The target is a nucleotidyltransferase family protein from Gemmatimonadales.

Target sequence: MHRDVPILAQDFRDFIASLEAHQVVSILVGGFALGYHGVVRATSDIDFLYDRSPKNVSRLCSALTEFGAPPHVIDPEFMQHADAITMIGQPPLRIDLLASISGVSFSEVRAGALSVEVDGHPLLVIGLAALKTNKAATDRVKDREDLRRLEAVRE

Starting minibinder: QKKKGTLSIKSIEELIEEIKEILKNKKFKDPESKKELEEILEGLESGEFKGNFSIILFIEDEEGNEYLLIYIPNEKNGKWEKMEYKIDDQ

Predicted complex (target, then binder):
């Protein structure tokens, strides 16, 4: 069982592997997704939006158990609520599990999600359109700046 | 065998030199990302950048290959861990 310590590169790779092994449906969002889309980012966490259906939450909890997350953060009832945020580890790479994000539903994000391969494992990343909608729906100066930068990214 | 990303360990001096090479030789999709990386570099050189965050960037080499680079500071040993993933177009 892991202690509550900073997440490092191998821990991140183990986490992705555990999500695949347990067939968890989740999608990379936030600052890491900005980085993927070409917007350079310094961030203290990595954000995953997950499908909060009871079946997927059960799979996610199994993945977290195998990963070695502290037992007290694994709360399947809490994780099904739209406001749920589950945090594992600490900066500079705290894993944040989000039951929802502003402006888009899980199904809308999933429909446009991109599939990338990380160490032989598929990882879904929020698509550009949904990411722009998410940023447009949040009411923070930083998110308006992120949206402007995303609109300037050319293929 | 499936293609894997690489993981390597960098001293802060090695990280600084690598970022300088990226700023000199790589292409950025976002016009402001070069400026942001320059600010990150400044913070690393001055010592004000104390390892409280990870750095994520997307670059293109001269052959058009695209990579996602992730740099994670390890406070316990003062080193940085680099993950490099080549991005495949479908």

All structures and binding effects here are computed predictions, not measurements.

## Candidate 1: Helix charges

Problem: The starting design is our first reference. What does E32R/E36D do in its second helix?

Solution: Predicted binding is essentially unchanged, so the reference stays. R32 gives up salt bridges to target R148 and R149, placing like charge near the latter. D36 keeps its own bridge to R149, which may cushion the loss.

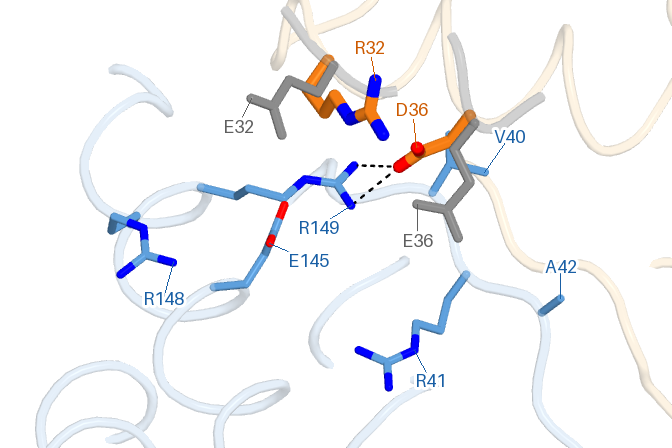
E32R/E36D near target V40, R148 and R149, with old side chains gray, new ones orange and target residues blue. Only one of the repeated predictions is pictured each time, with dashes for its possible hydrogen bonds; the description keeps to bonds found in a majority of the models.

## Candidate 2: Serine to methionine

Problem: How does S33M fare in the same helix?

Solution: It is predicted to be very harmful and is dropped. Serine hydrogen-bonds to target R149 and the backbone of G38 and V40. Methionine touches G38 and V40 but makes none of these bonds, which probably explains the cost.

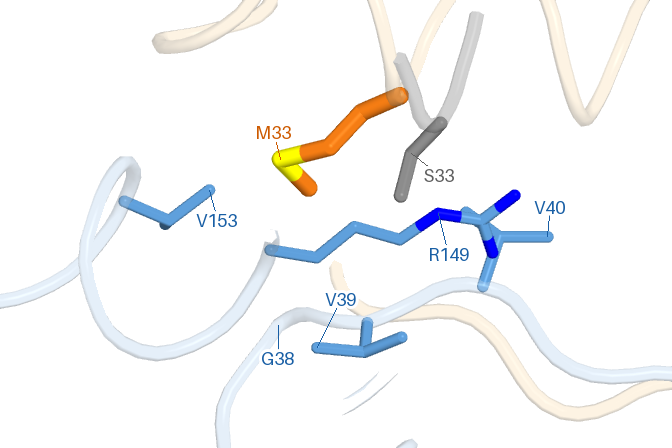
S33M beside target G38, V40 and R149.

## Candidate 3: Edits on two strands

Problem: What happens with I72V/Y85K, in the third and fourth strands?

Solution: Predicted binding is reduced, and neither edit is kept. The shorter V72 loses target L8 and L93 while gaining P92. K85 trades contacts with target V118 and D119 for a salt bridge and hydrogen bond to E117. Lost hydrophobic contact at either site could be responsible.

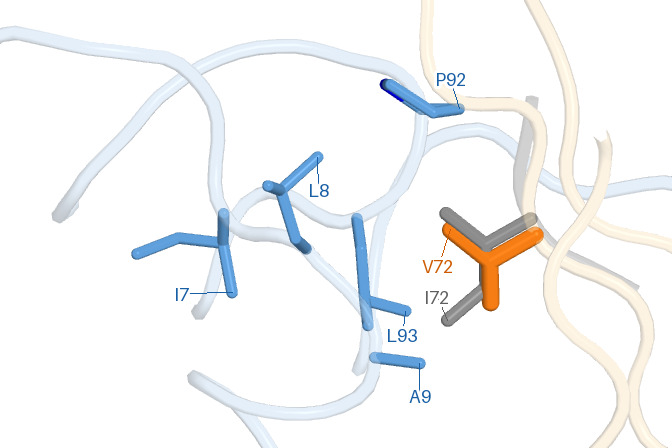
I72V among target L8, A9, P92 and L93.

## Candidate 4: Isoleucine to tyrosine

Problem: What does I56Y do in the second strand?

Solution: By the model, this candidate is far less likely to bind, and it is discarded. Tyrosine keeps the backbone hydrogen bond to target R41 and contact with F32 and T43, but loses G35. Contacts shift elsewhere too, suggesting that the ring changes how the binder sits.

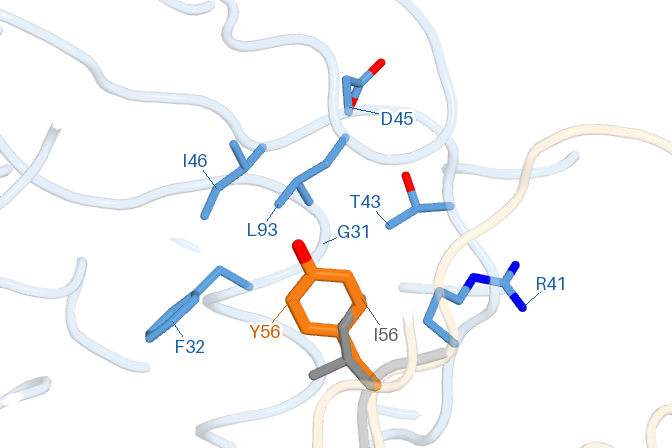
I56Y near target F32, R41 and T43.

## Candidate 5: Leucine to phenylalanine

Problem: How does the third strand respond to L68F?

Solution: Predicted binding is improved, making this the reference. Leucine touches only target Y36, whereas phenylalanine also reaches G35. Glycine has no side chain, so it plausibly leaves room for a flat ring against the target helix.

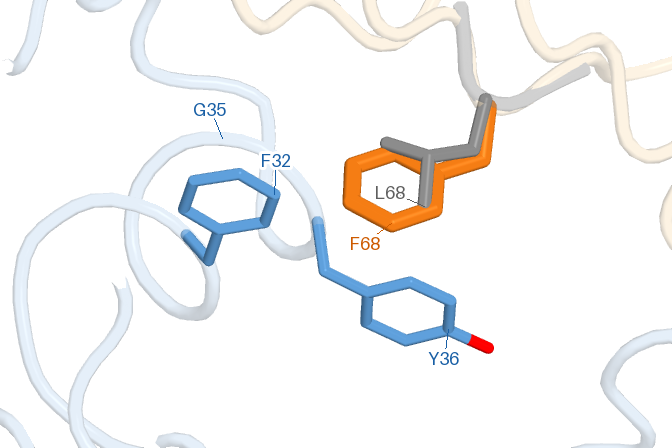
L68F beside target F32, G35 and Y36.

## Candidate 6: Methionine to glutamine

Problem: What follows from M83Q in the fourth strand?

Solution: The edit is predicted to be harmful, so M83 stays. Methionine rests against target A9, F12 and R13, which glutamine only grazes. A polar amide probably suits this largely nonpolar patch poorly.

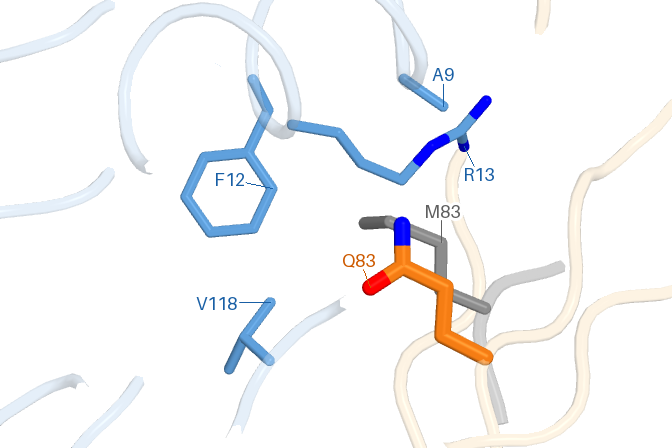
M83Q near target A9, F12 and R13.

## Candidate 7: Aspartate to glutamate

Problem: D30E lengthens a loop side chain by one carbon. Does it matter?

Solution: The model makes this candidate more likely to bind, and it becomes the reference. Glutamate retains contact with target V39 and the salt bridge to R149, and adds V153. The extra reach is the likely benefit.

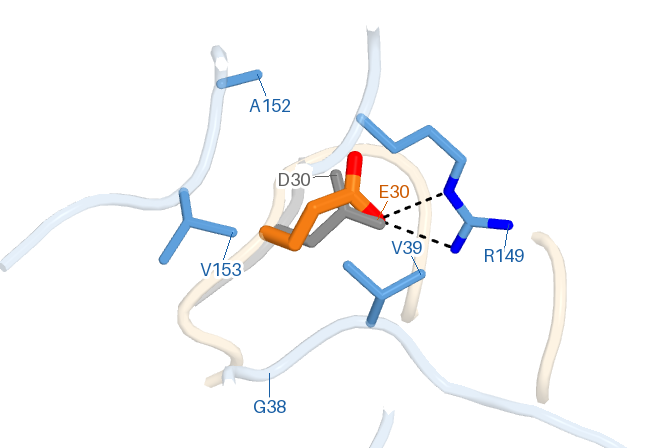
D30E among target V39, R149 and V153.

## Candidate 8: Lysine to leucine

Problem: What about K29L, next door in that loop?

Solution: Predicted binding is sharply reduced, so lysine stays. It touches target V153, shares a backbone hydrogen bond with R154 and forms a salt bridge with E155. Leucine loses all of these and merely brushes target V40, suggesting that lysine anchors the loop to the target's C-terminus.

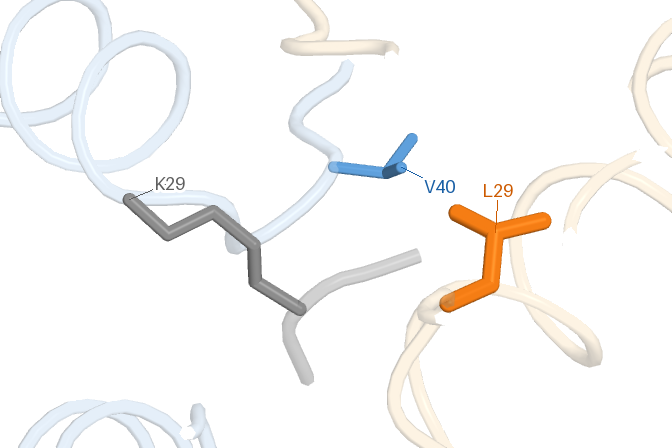
K29L near target V40, with the old binder overlaid on the new pose.

## Candidate 9: Serine to phenylalanine

Problem: How does S54F play out in the second strand?

Solution: It is predicted to be harmful and is set aside. Backbone pairing with target T43 survives, and the ring meets T43, D45, I46 and L93, but serine's hydrogen bond to the target's P92 backbone disappears. That loss, or shifts elsewhere, may outweigh the added packing.

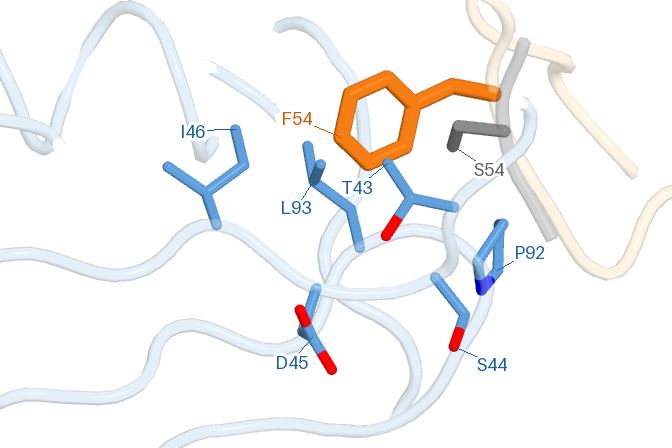
S54F among target T43, D45, I46, P92 and L93.

## Candidate 10: Two phenylalanines

Problem: F53E/F58L replaces rings in a loop and the second strand. What is the effect?

Solution: Predicted binding is improved, and both edits enter the reference. E53 keeps target A42 and T43 but loses S44, while L58 keeps target Y36 and adds G38. Binder E60 also gains a salt bridge to target R154. Neither edit can be credited alone.

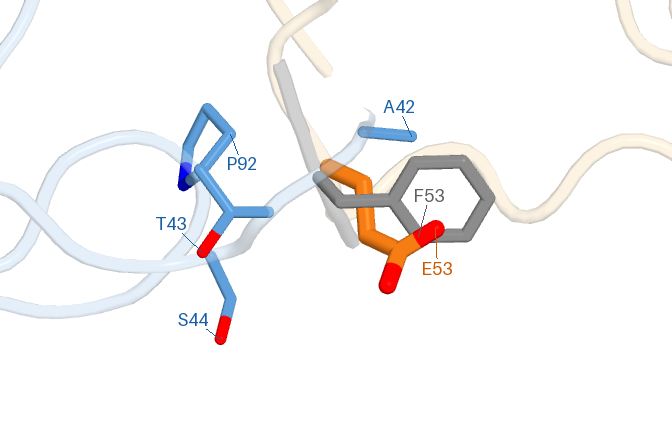
F53E beside target A42, T43 and S44.

## Candidate 11: Serine to aspartate

Problem: What happens when S33D puts an acid near target R149?

Solution: The candidate is less likely to bind, by the model, and is dropped. Aspartate keeps the hydrogen bond to target V40, loses those to G38 and R149, and forms no salt bridge. Together with S33M, this suggests that serine's small hydroxyl fits the site unusually well.

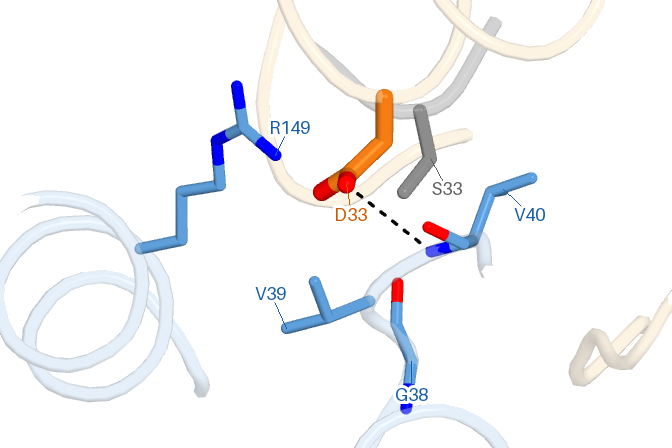
S33D near target G38, V40 and R149.

## Candidate 12: A charge reversal

Problem: How does the loop edit E53K compare?

Solution: It is predicted to be harmless but no real gain, so E53 remains. Both side chains touch target A42 and T43, which are uncharged, so charge seems to matter little here.

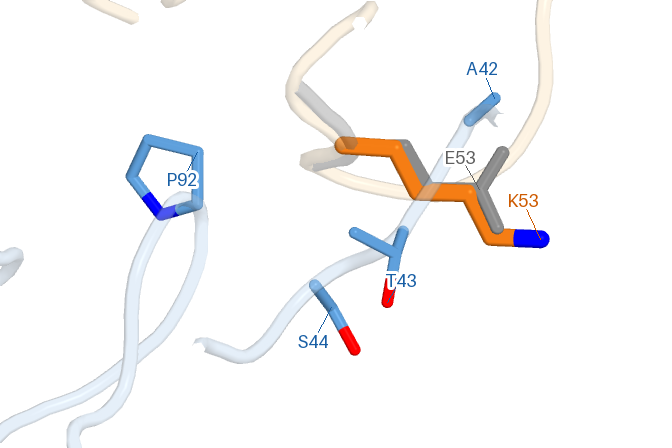
E53K beside target A42 and T43.

## Candidate 13: Hydrophobic swaps

Problem: What comes of L37M/I55V, in the second helix and second strand?

Solution: Predicted binding is about the same, and the reference holds. M37 makes fuller contact with target V40, while V55, like isoleucine, only skims target R41 and A42. Binder F49 loses target A42, possibly offsetting any gain.

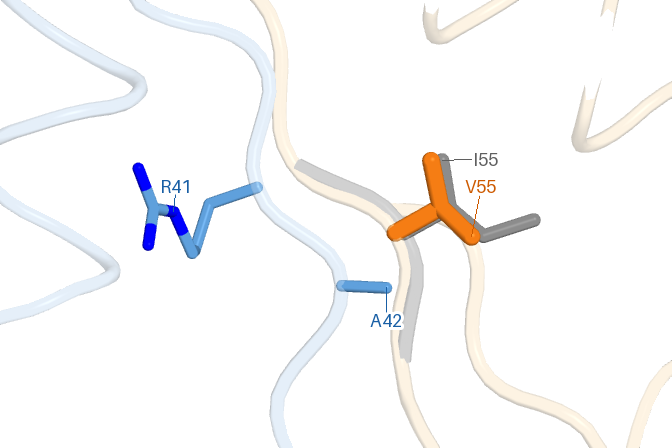
I55V near target R41 and A42.

## Candidate 14: Serine and proline

Problem: How do the second and fourth strands take I56S/Y85P?

Solution: The pair is predicted to be harmful and is not kept. S56 gains a hydrogen bond to the target's F32 backbone but, like Y56, loses target G35. P85 still touches target V118, though proline often distorts strands. Either edit could be responsible.

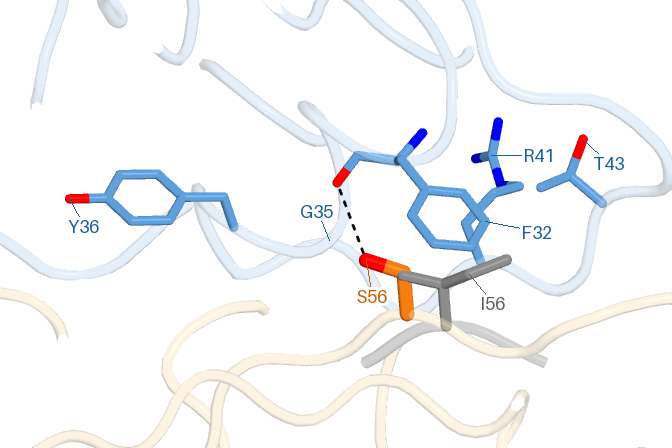
I56S among target F32, G35 and R41.

## Candidate 15: Isoleucine to methionine

Problem: What does I70M do in the third strand?

Solution: Predicted binding is effectively unchanged, and I70 stays. Methionine keeps target F32 and adds F12. The contacts do not explain why that brings no benefit.

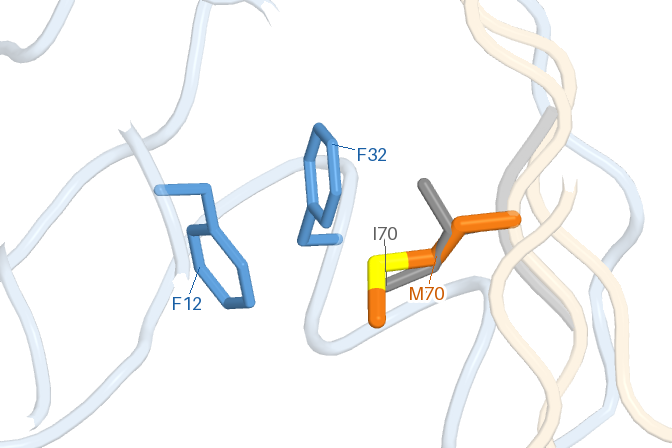
I70M beside target F12 and F32.

## What the predictions favor

The best design carries D30E/F53E/F58L/L68F, and its predicted binding is greatly improved over the start.

Final sequence: QKKKGTLSIKSIEELIEEIKEILKNKKFKEPESKKELEEILEGLESGEFKGNESIILLIEDEEGNEYFLIYIPNEKNGKWEKMEYKIDDQ

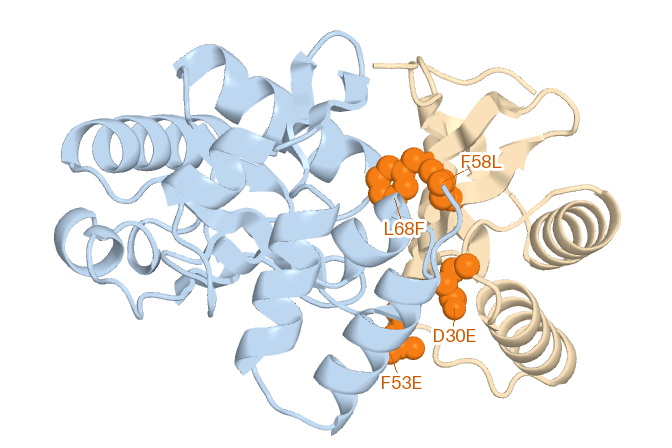
The final complex, with the target pale blue, the binder pale orange and the edited side chains as orange spheres.

Around target G38 to V40 and the C-terminal stretch from R149, the predictions favor specific polar side chains on the binder: lysine at 29, glutamate at 30 and serine at 33. Binder S54 and I56 pair their backbones with the target strand at T43 and R41.

The target's F32, G35 and Y36 surface appears to prefer well-fitted hydrophobic partners: isoleucine at binder position 56, phenylalanine at 68 and possibly leucine at 58. Target A9, F12 and R13 favor the binder's methionine at 83 over glutamine. Binder positions 32, 53 and 70 look more tolerant.

The predictions argue against rings at binder positions 54 and 56, leucine at 29, replacing S33, and the pairs I72V/Y85K and I56S/Y85P. Added contact seems most useful when the existing hydrogen bonds and salt bridges survive.